# Nanobody design against a RelE/ParE family toxin

The target was a type II toxin-antitoxin system RelE/ParE family toxin from Planctomycetia, possibly one domain of the protein.

Target sequence: MFEYEWLEPILDKLTRIYVSLDVPSRDRMAGAVEGFNARLASEPLDVGESRVGGYRVAFVSVLMITFHVNLTTRRVRVTDVIRFGR

Starting nanobody (VHH), numbered sequentially rather than by an antibody scheme: QVQLVESGGGLVQAGGSLTLSCVASGRSVSKYTIGWFRQAPGKEREFVAAIQRLFGSTNYADSVKGRFTISRDDAKNTVYLQMNSLKPEETAVYYCAADSRSRSGPRPEYFDYWGQGTQVTVSS

This is the structural model for those sequences.
């Protein structure tokens, strides 16, 4: 199992995107992000596409999420989120 | 910097109920994952329940699932722990704590801000 974390500035960015959406879109994004977190905890190397330095990028709902997987410590750190849809 | 103050502890008979409050000041509770931990004499501090900063998801220790409920009231800047069907082995000092991140697997080491605790005593 992996332990994941979302850094505080990234949570702030996610909150700003979340509140910009209408209610049905908020609910869909919340569900998608919860599913993404579950996958990071179990199989993070199967999530998204690899980048250099242990970083990966996934598209989740209207979000592009960047995260780092440390195989030695079995930790996943979400390092960026941006809105790429609408 | 957030300040946390617990209240609502006391003496209760086994099978009884208590509600603990964790009142925050300085910053909004919505910017934190808030956890409840407890420590009995001579034992390590153990996880009880948490409410995540992300979307208000809740987590519970297996020993309290179905009996305890954590909730958050942003207007009062307060997190609550409703404890039902209390057992004598749940006698402990209960602490609330805050972590500005959202993480899986809440442990005491992840929390930077702590209250002073409130005593809960469950008599048989």
């Amino acid at each position: 199992m992996f332990e994941y974390e979302w850094l505080e500035p990234i949570l702030d960015k996610l909150t700003r995107i979340y509140v910009s959406l209408d209610v049905p879109s908020r609910d869909r994004m919340a569900g998608a992000v919860e599913g993404f977190n579950a996958r990071l905890a179990s199989e993070p190397l199967d999530v998204g596409e690899s980048r250099v330095g242990g970083y990966r990028v996934a598209f989740v709902s209207v979000l592009m999420i960047t995260f780092h997987v440390n195989l030695t410590t079995r930790r996943v750190r979400v390092t960026d989120v941006i809105r790429f849809g609408r | 910097q957030v300040q946390l103050v617990e209240s609502g502890g006391g003496l209760v008979q086994a099978g009884g109920s208590l509600t603990l409050s964790c009142v925050a000041s300085g910053r909004s509770v919505s910017k934190y994952t808030i956890g409840w931990f407890r420590q009995a004499p001579g034992k390590e501090r153990e996880f009880v329940a948490a409410i995540q900063r992300l979307f208000g998801s809740t987590n519970y220790a297996d020993s309290v699932k179905g009996r305890f409920t954590i909730s958050r009231d942003d207007a009062k800047n307060t997190v609550y722990l409703q404890m039902n069907s209390l057992k004598p082995e749940e006698t402990a000092v209960y602490y609330c704590a805050a972590d500005s991140r959202s993480r899986s697997g809440p442990r005491p080491e992840y929390f930077d801000y702590w209250g002073q605790g409130t005593q809960v005593t469950v008599s048989s």

All structures and binding effects described here were computed, not measured.

## Trial 1: R53K

Binder R53, in CDR2, lay against target L11 and formed a salt bridge with target D12, both in a helix. Carrying R53K, the predicted complex appeared far less stable than the running best, here the starting design. The variant could not be placed reliably on the target and was dropped. Lysine keeps the charge, so arginine's longer reach and flat guanidinium group may have mattered.

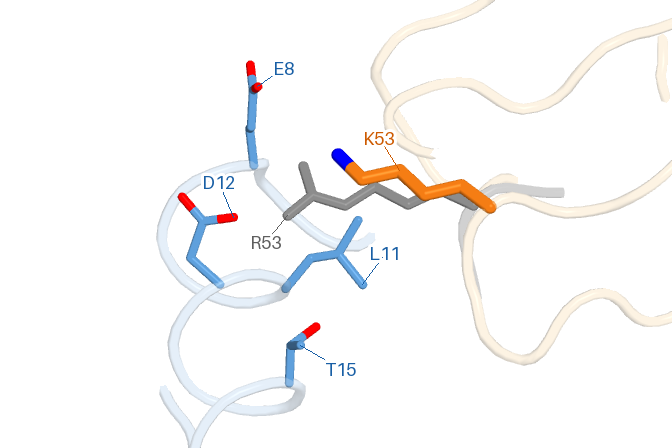
R53K near target E8, L11, D12 and T15, with the old side chain gray, the new one orange and target residues blue. Only one of the repeated predictions is pictured each time, with dashes for its possible hydrogen bonds; the description keeps to bonds found in a majority of the models.

## Trial 2: R101P+Y110F

In CDR3, binder R101 only grazed target E5, W6 and L11, while binder Y110 hydrogen-bonded to target E3. For R101P+Y110F, the predicted binding verdict was strongly unfavorable, and both edits were discarded. No dependable binding arrangement emerged. Proline restricts the backbone and phenylalanine lacks tyrosine's hydroxyl, but their effects could not be separated.

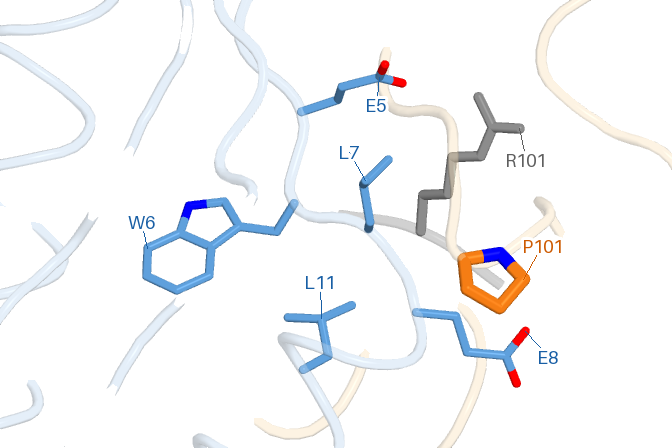
R101P, with the variant overlaid on the earlier pose, near target E5, W6, L7, E8 and L11.

## Trial 3: S100A+S102V

In CDR3, binder S100 touched and hydrogen-bonded to target E8. Binder S102 made a backbone-to-backbone hydrogen bond with target W6 and rested against target L11. The modelled interaction of the S100A+S102V variant gained strength, and it became the running best.

A100 still touched E8, without the hydrogen bond. V102 kept the backbone bond and nestled against both W6 and L11, while binder L54 lost contact with W6. Valine plausibly suited these hydrophobic neighbors better than serine, although either edit could have contributed.

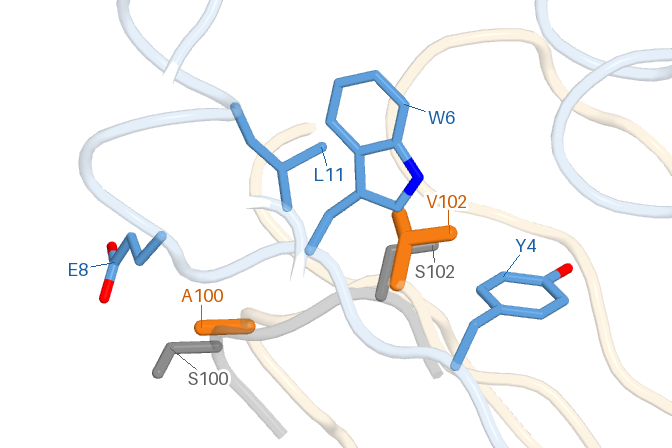
S100A+S102V beside target Y4, W6, E8 and L11.

## Trial 4: S104I

Binder S104, in CDR3, sat against Y4 in a target strand and hydrogen-bonded to its backbone through both its own backbone and its hydroxyl. With S104I, the binder was predicted to hold the target far less firmly, so serine stayed. The variant had no reliable pose. Isoleucine lacks the hydroxyl, and its branched bulk may have hindered close pairing of the backbones.

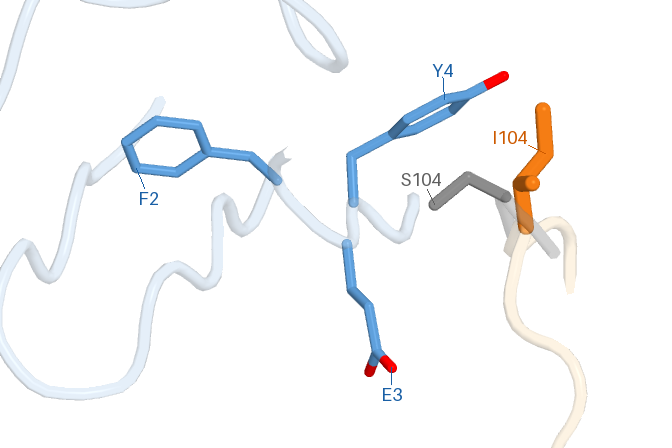
S104I beside target F2, E3 and Y4.

## Trial 5: R27S+S104T

Binder R27, in CDR1, formed a salt bridge with target E8, and binder S104 was hydrogen-bonded to target Y4. The computed outcome of R27S+S104T for target engagement was a loss, and neither edit was kept. S27 had no lasting target contact, whereas T104 preserved the bonds to Y4 and also touched target E3. The missing salt bridge was a plausible cause, though threonine's extra methyl group could not be ruled out.

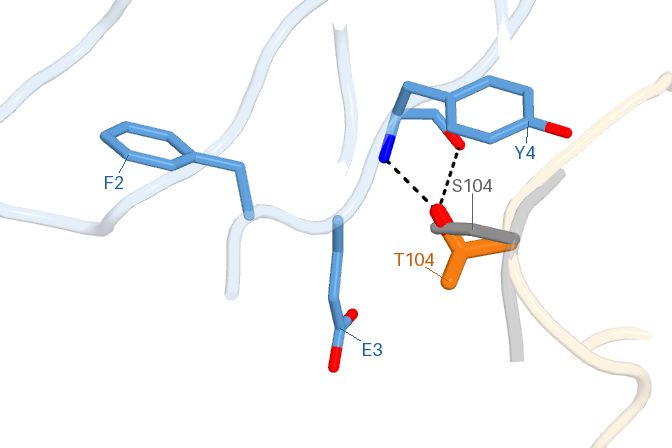
S104T beside target F2, E3 and Y4.

## Trial 6: Q52S+G105R

Neither binder Q52, in CDR2, nor binder G105, in CDR3, touched the target consistently. Carrying Q52S+G105R, the predicted complex appeared more stable than the running best, and both edits were carried forward. S52 likewise made no regular contact, but R105 lay along target E3 and formed a salt bridge with it. Added positive charge beside this acidic strand residue was the likelier explanation, although neither edit was tested alone.

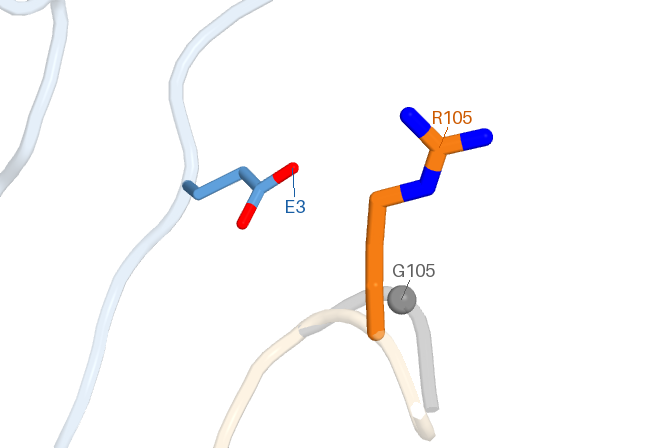
G105R beside target E3.

## Trial 7: V102G

Binder V102 touched target W6 and L11 and bonded to the W6 backbone. For V102G, the predicted binding verdict was unfavorable, and valine was retained. G102 kept the backbone bond but lost the packing against both residues, while binder L54 regained contact with W6. This suggested that valine's side chain contributed in its own right, though glycine may also have loosened the loop.

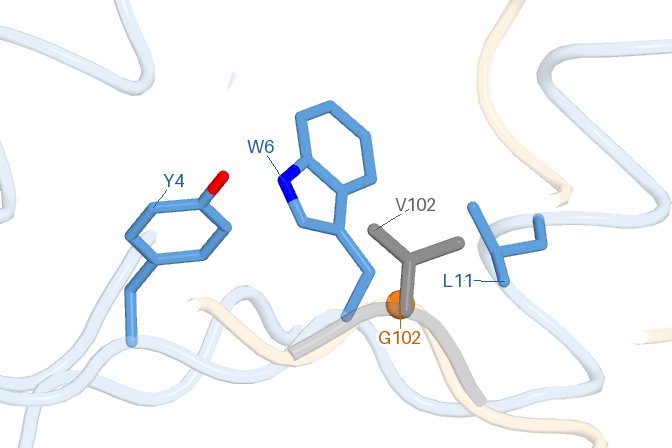
V102G beside target Y4, W6 and L11.

## Trial 8: V102Y

This edit put an aromatic ring where binder V102 met target W6 and L11. The modelled interaction of the V102Y variant lost much strength against the running best, and the edit was rejected. Y102 kept valine's contacts and also reached target Y4, so the contacts alone did not explain the loss. The ring may have been too large for a space that suited valine.

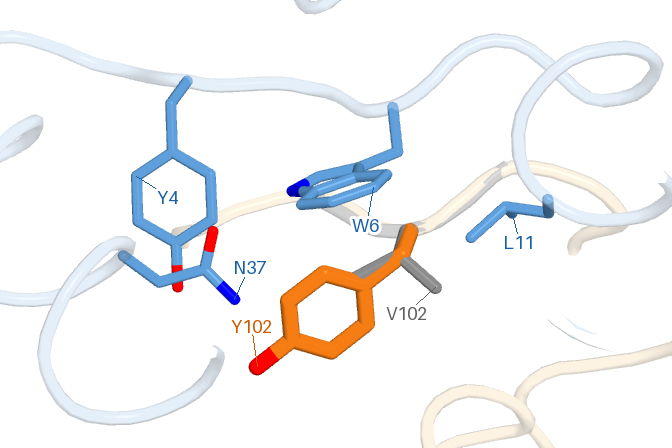
V102Y among target Y4, W6, L11 and N37.

## Trial 9: P108A

Binder P108, in CDR3, had no persistent contact with the target. With P108A, the binder was predicted to hold the target about as firmly, and the running best stayed unchanged. A108 also remained clear of the target, and the loop apparently did not depend on proline's rigidity here.

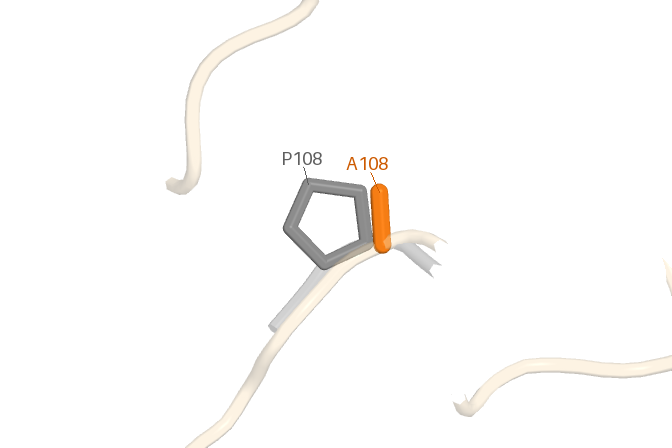
P108A, with no target residue near enough to draw.

## Trial 10: P106F

Binder P106 was another CDR3 proline without a regular target contact. The computed outcome of P106F for target engagement was an improvement, making this the running best. F106 did not engage the target consistently either, so contacts offered no explanation. The edit may have acted indirectly, through the shape or internal packing of the loop.

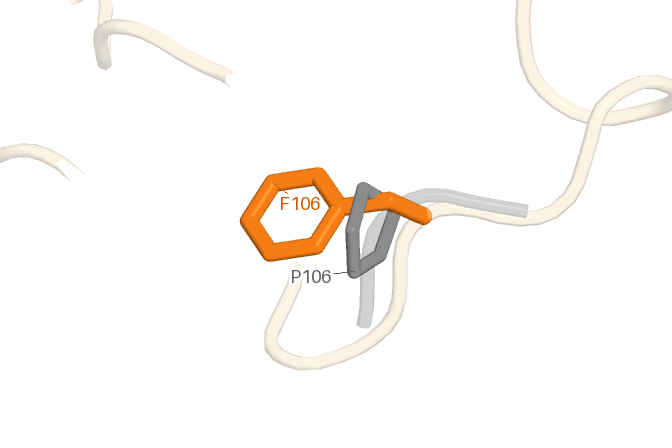
P106F, with no target residue near enough to draw.

## Trial 11: R105K+R107N

In the running best, binder R105 touched target E3, while the salt bridge to E3 came from binder R107, also in CDR3. Carrying R105K+R107N, the predicted complex appeared about as stable, and the edits were not adopted. K105 still touched E3, but N107 made no sustained contact. The salt bridge thus seemed dispensable, perhaps because lysine kept a positive charge nearby.

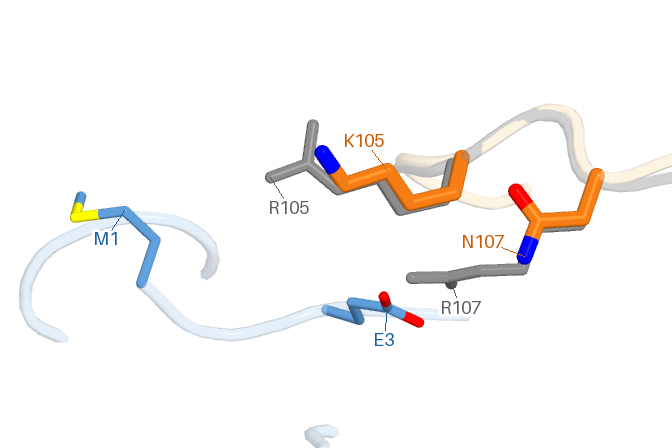
R105K+R107N near target M1 and E3.

## Trial 12: Y110M

Binder Y110 hydrogen-bonded to target E3. For Y110M, the predicted binding verdict was roughly neutral, and tyrosine stayed. M110 only brushed E3, and binder R107 came close to the similarly charged target R75. Methionine has no hydroxyl, so tyrosine's hydrogen bond appeared to add little on balance.

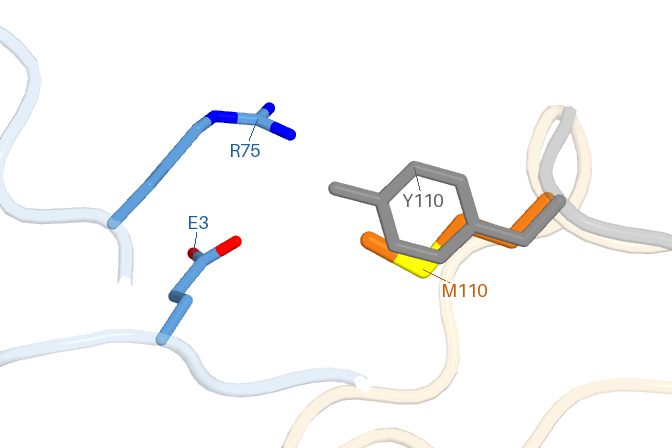
Y110M near target E3 and R75.

## Trial 13: S104A+Y110F

This pair removed the hydroxyls through which binder S104 bonded to the target Y4 backbone and binder Y110 to target E3. The modelled interaction of the S104A+Y110F variant lost strength against the running best, and it was set aside.

A104 kept its backbone bond and contact with Y4, F110 leaned on E3, and binder R107 lost its salt bridge to E3. Since trials 11 and 12 had tolerated losing bonds to E3, the missing serine hydroxyl was the stronger suspect, though it was not isolated.

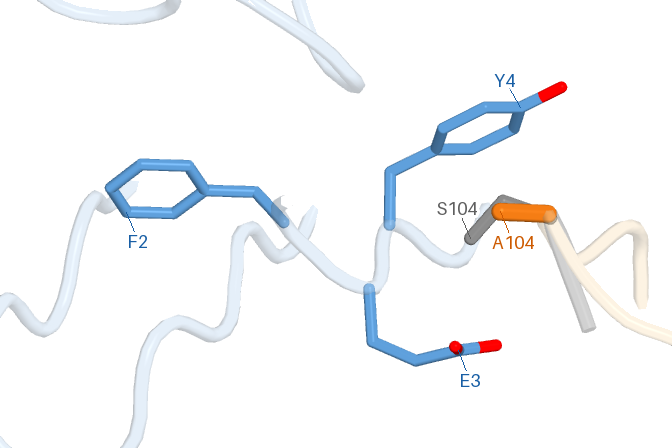
S104A beside target F2, E3 and Y4.

## Trial 14: V102Y

V102Y was tried again, now alongside F106, with binder V102 still touching target W6 and L11. With this edit, the binder was predicted to hold the target far less firmly, so valine remained. Y102 again touched target Y4, W6 and L11 and kept the backbone bond. The repeat supported a size limit at this position: touching more of the target did not mean fitting it better.

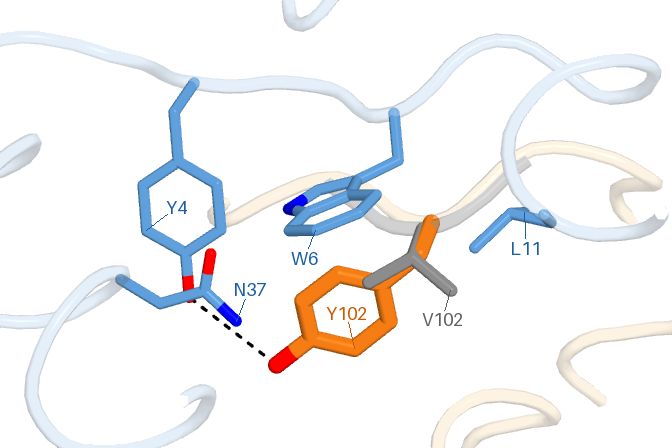
V102Y among target Y4, W6, L11 and N37.

## Trial 15: R101N

By this stage, binder R101 formed a salt bridge with target E5 and touched target L7. The computed outcome of R101N for target engagement was an improvement, and the variant became the running best.

N101 kept the L7 contact and traded the salt bridge for a hydrogen bond to the target E8 backbone. Elsewhere, binder L54 gained contact with target L11, binder V102 stopped packing against target W6, and binder R103 approached the like charge of target R75. A short amide bonded to backbone may have anchored the loop better than a long, flexible arginine.

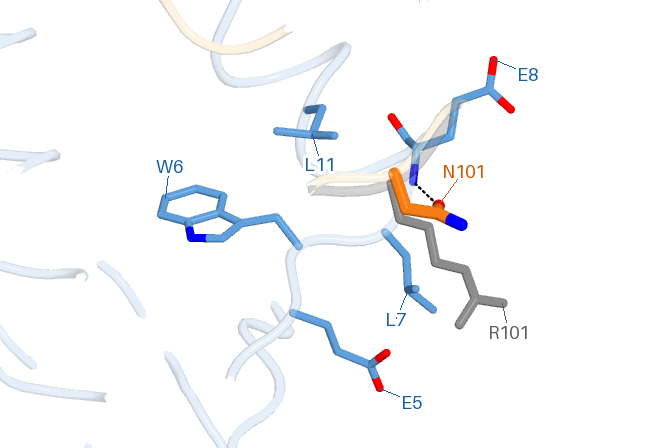
R101N near target E5, W6, L7, E8 and L11.

## Trial 16: S104F

Binder S104 still touched target Y4 and bonded to its backbone. Carrying S104F, the predicted complex appeared far less stable than the running best, and the edit was discarded. F104 had no lasting target contact, and binder Y110 lost its hydrogen bond to target E3. As suspected for isoleucine, a bulky side chain without a hydroxyl probably disrupted the pairing with the target strand.

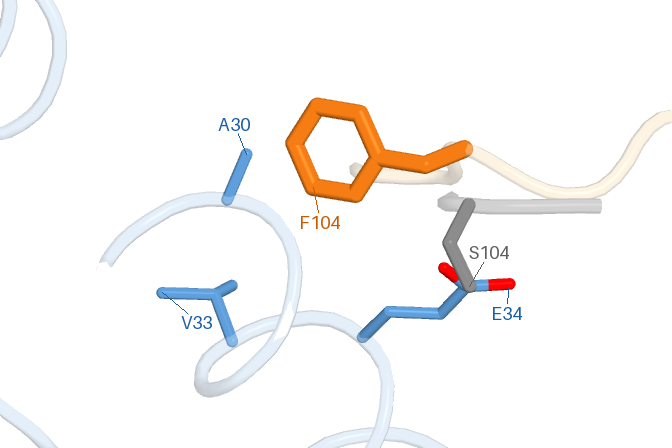
S104F, with the old binder overlaid on the new pose, shown with target A30, V33 and E34.

## Final design

The overall best came from trial 15 and carried Q52S+S100A+R101N+S102V+G105R+P106F. It was predicted to bind far better than the starting design, with a confidently modelled interface.

Final sequence: QVQLVESGGGLVQAGGSLTLSCVASGRSVSKYTIGWFRQAPGKEREFVAAISRLFGSTNYADSVKGRFTISRDDAKNTVYLQMNSLKPEETAVYYCAADANVRSRFRPEYFDYWGQGTQVTVSS

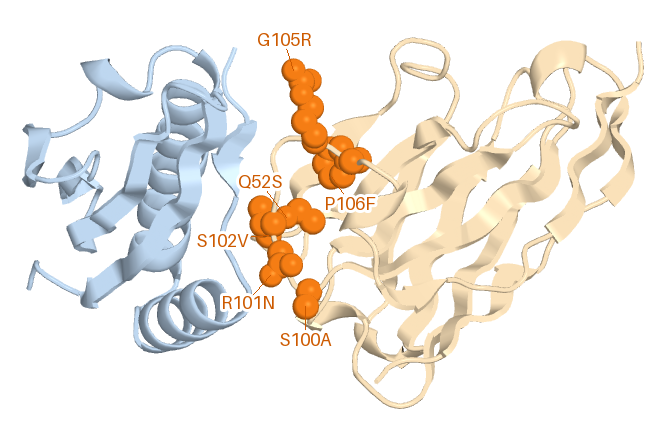
The final complex, with the target pale blue, the binder pale orange and side chains that differ from the start as orange spheres.

## What the target wants from a binder

The predictions favored a CDR3 running along the target's N-terminal segment, with binder 102 and 104 pairing backbones with target W6 and Y4. Position 104 did best as serine, small and able to hydrogen-bond. Position 102 suited valine, a compact hydrophobic side chain beside target L11. At binder 101, asparagine bonded to the target E8 backbone was preferred over arginine.

Against the target's helices, the predictions favored keeping binder R53 at target L11 and D12 and, less certainly, binder R27 at target E8. Binder L54 covered target L11 and L14, and binder F55 covered target Y18, M29, A30 and V33, though neither binder residue was varied.

Positive binder residues complemented the acidic target strand, with R103 at E5 and R105 and R107 at E3, but individual bonds to E3 seemed replaceable. Phenylalanine was favored at binder 106 without a steady target contact. The predictions argued against lysine at binder 53, glycine or tyrosine at 102, and bulky hydrophobic residues at 104.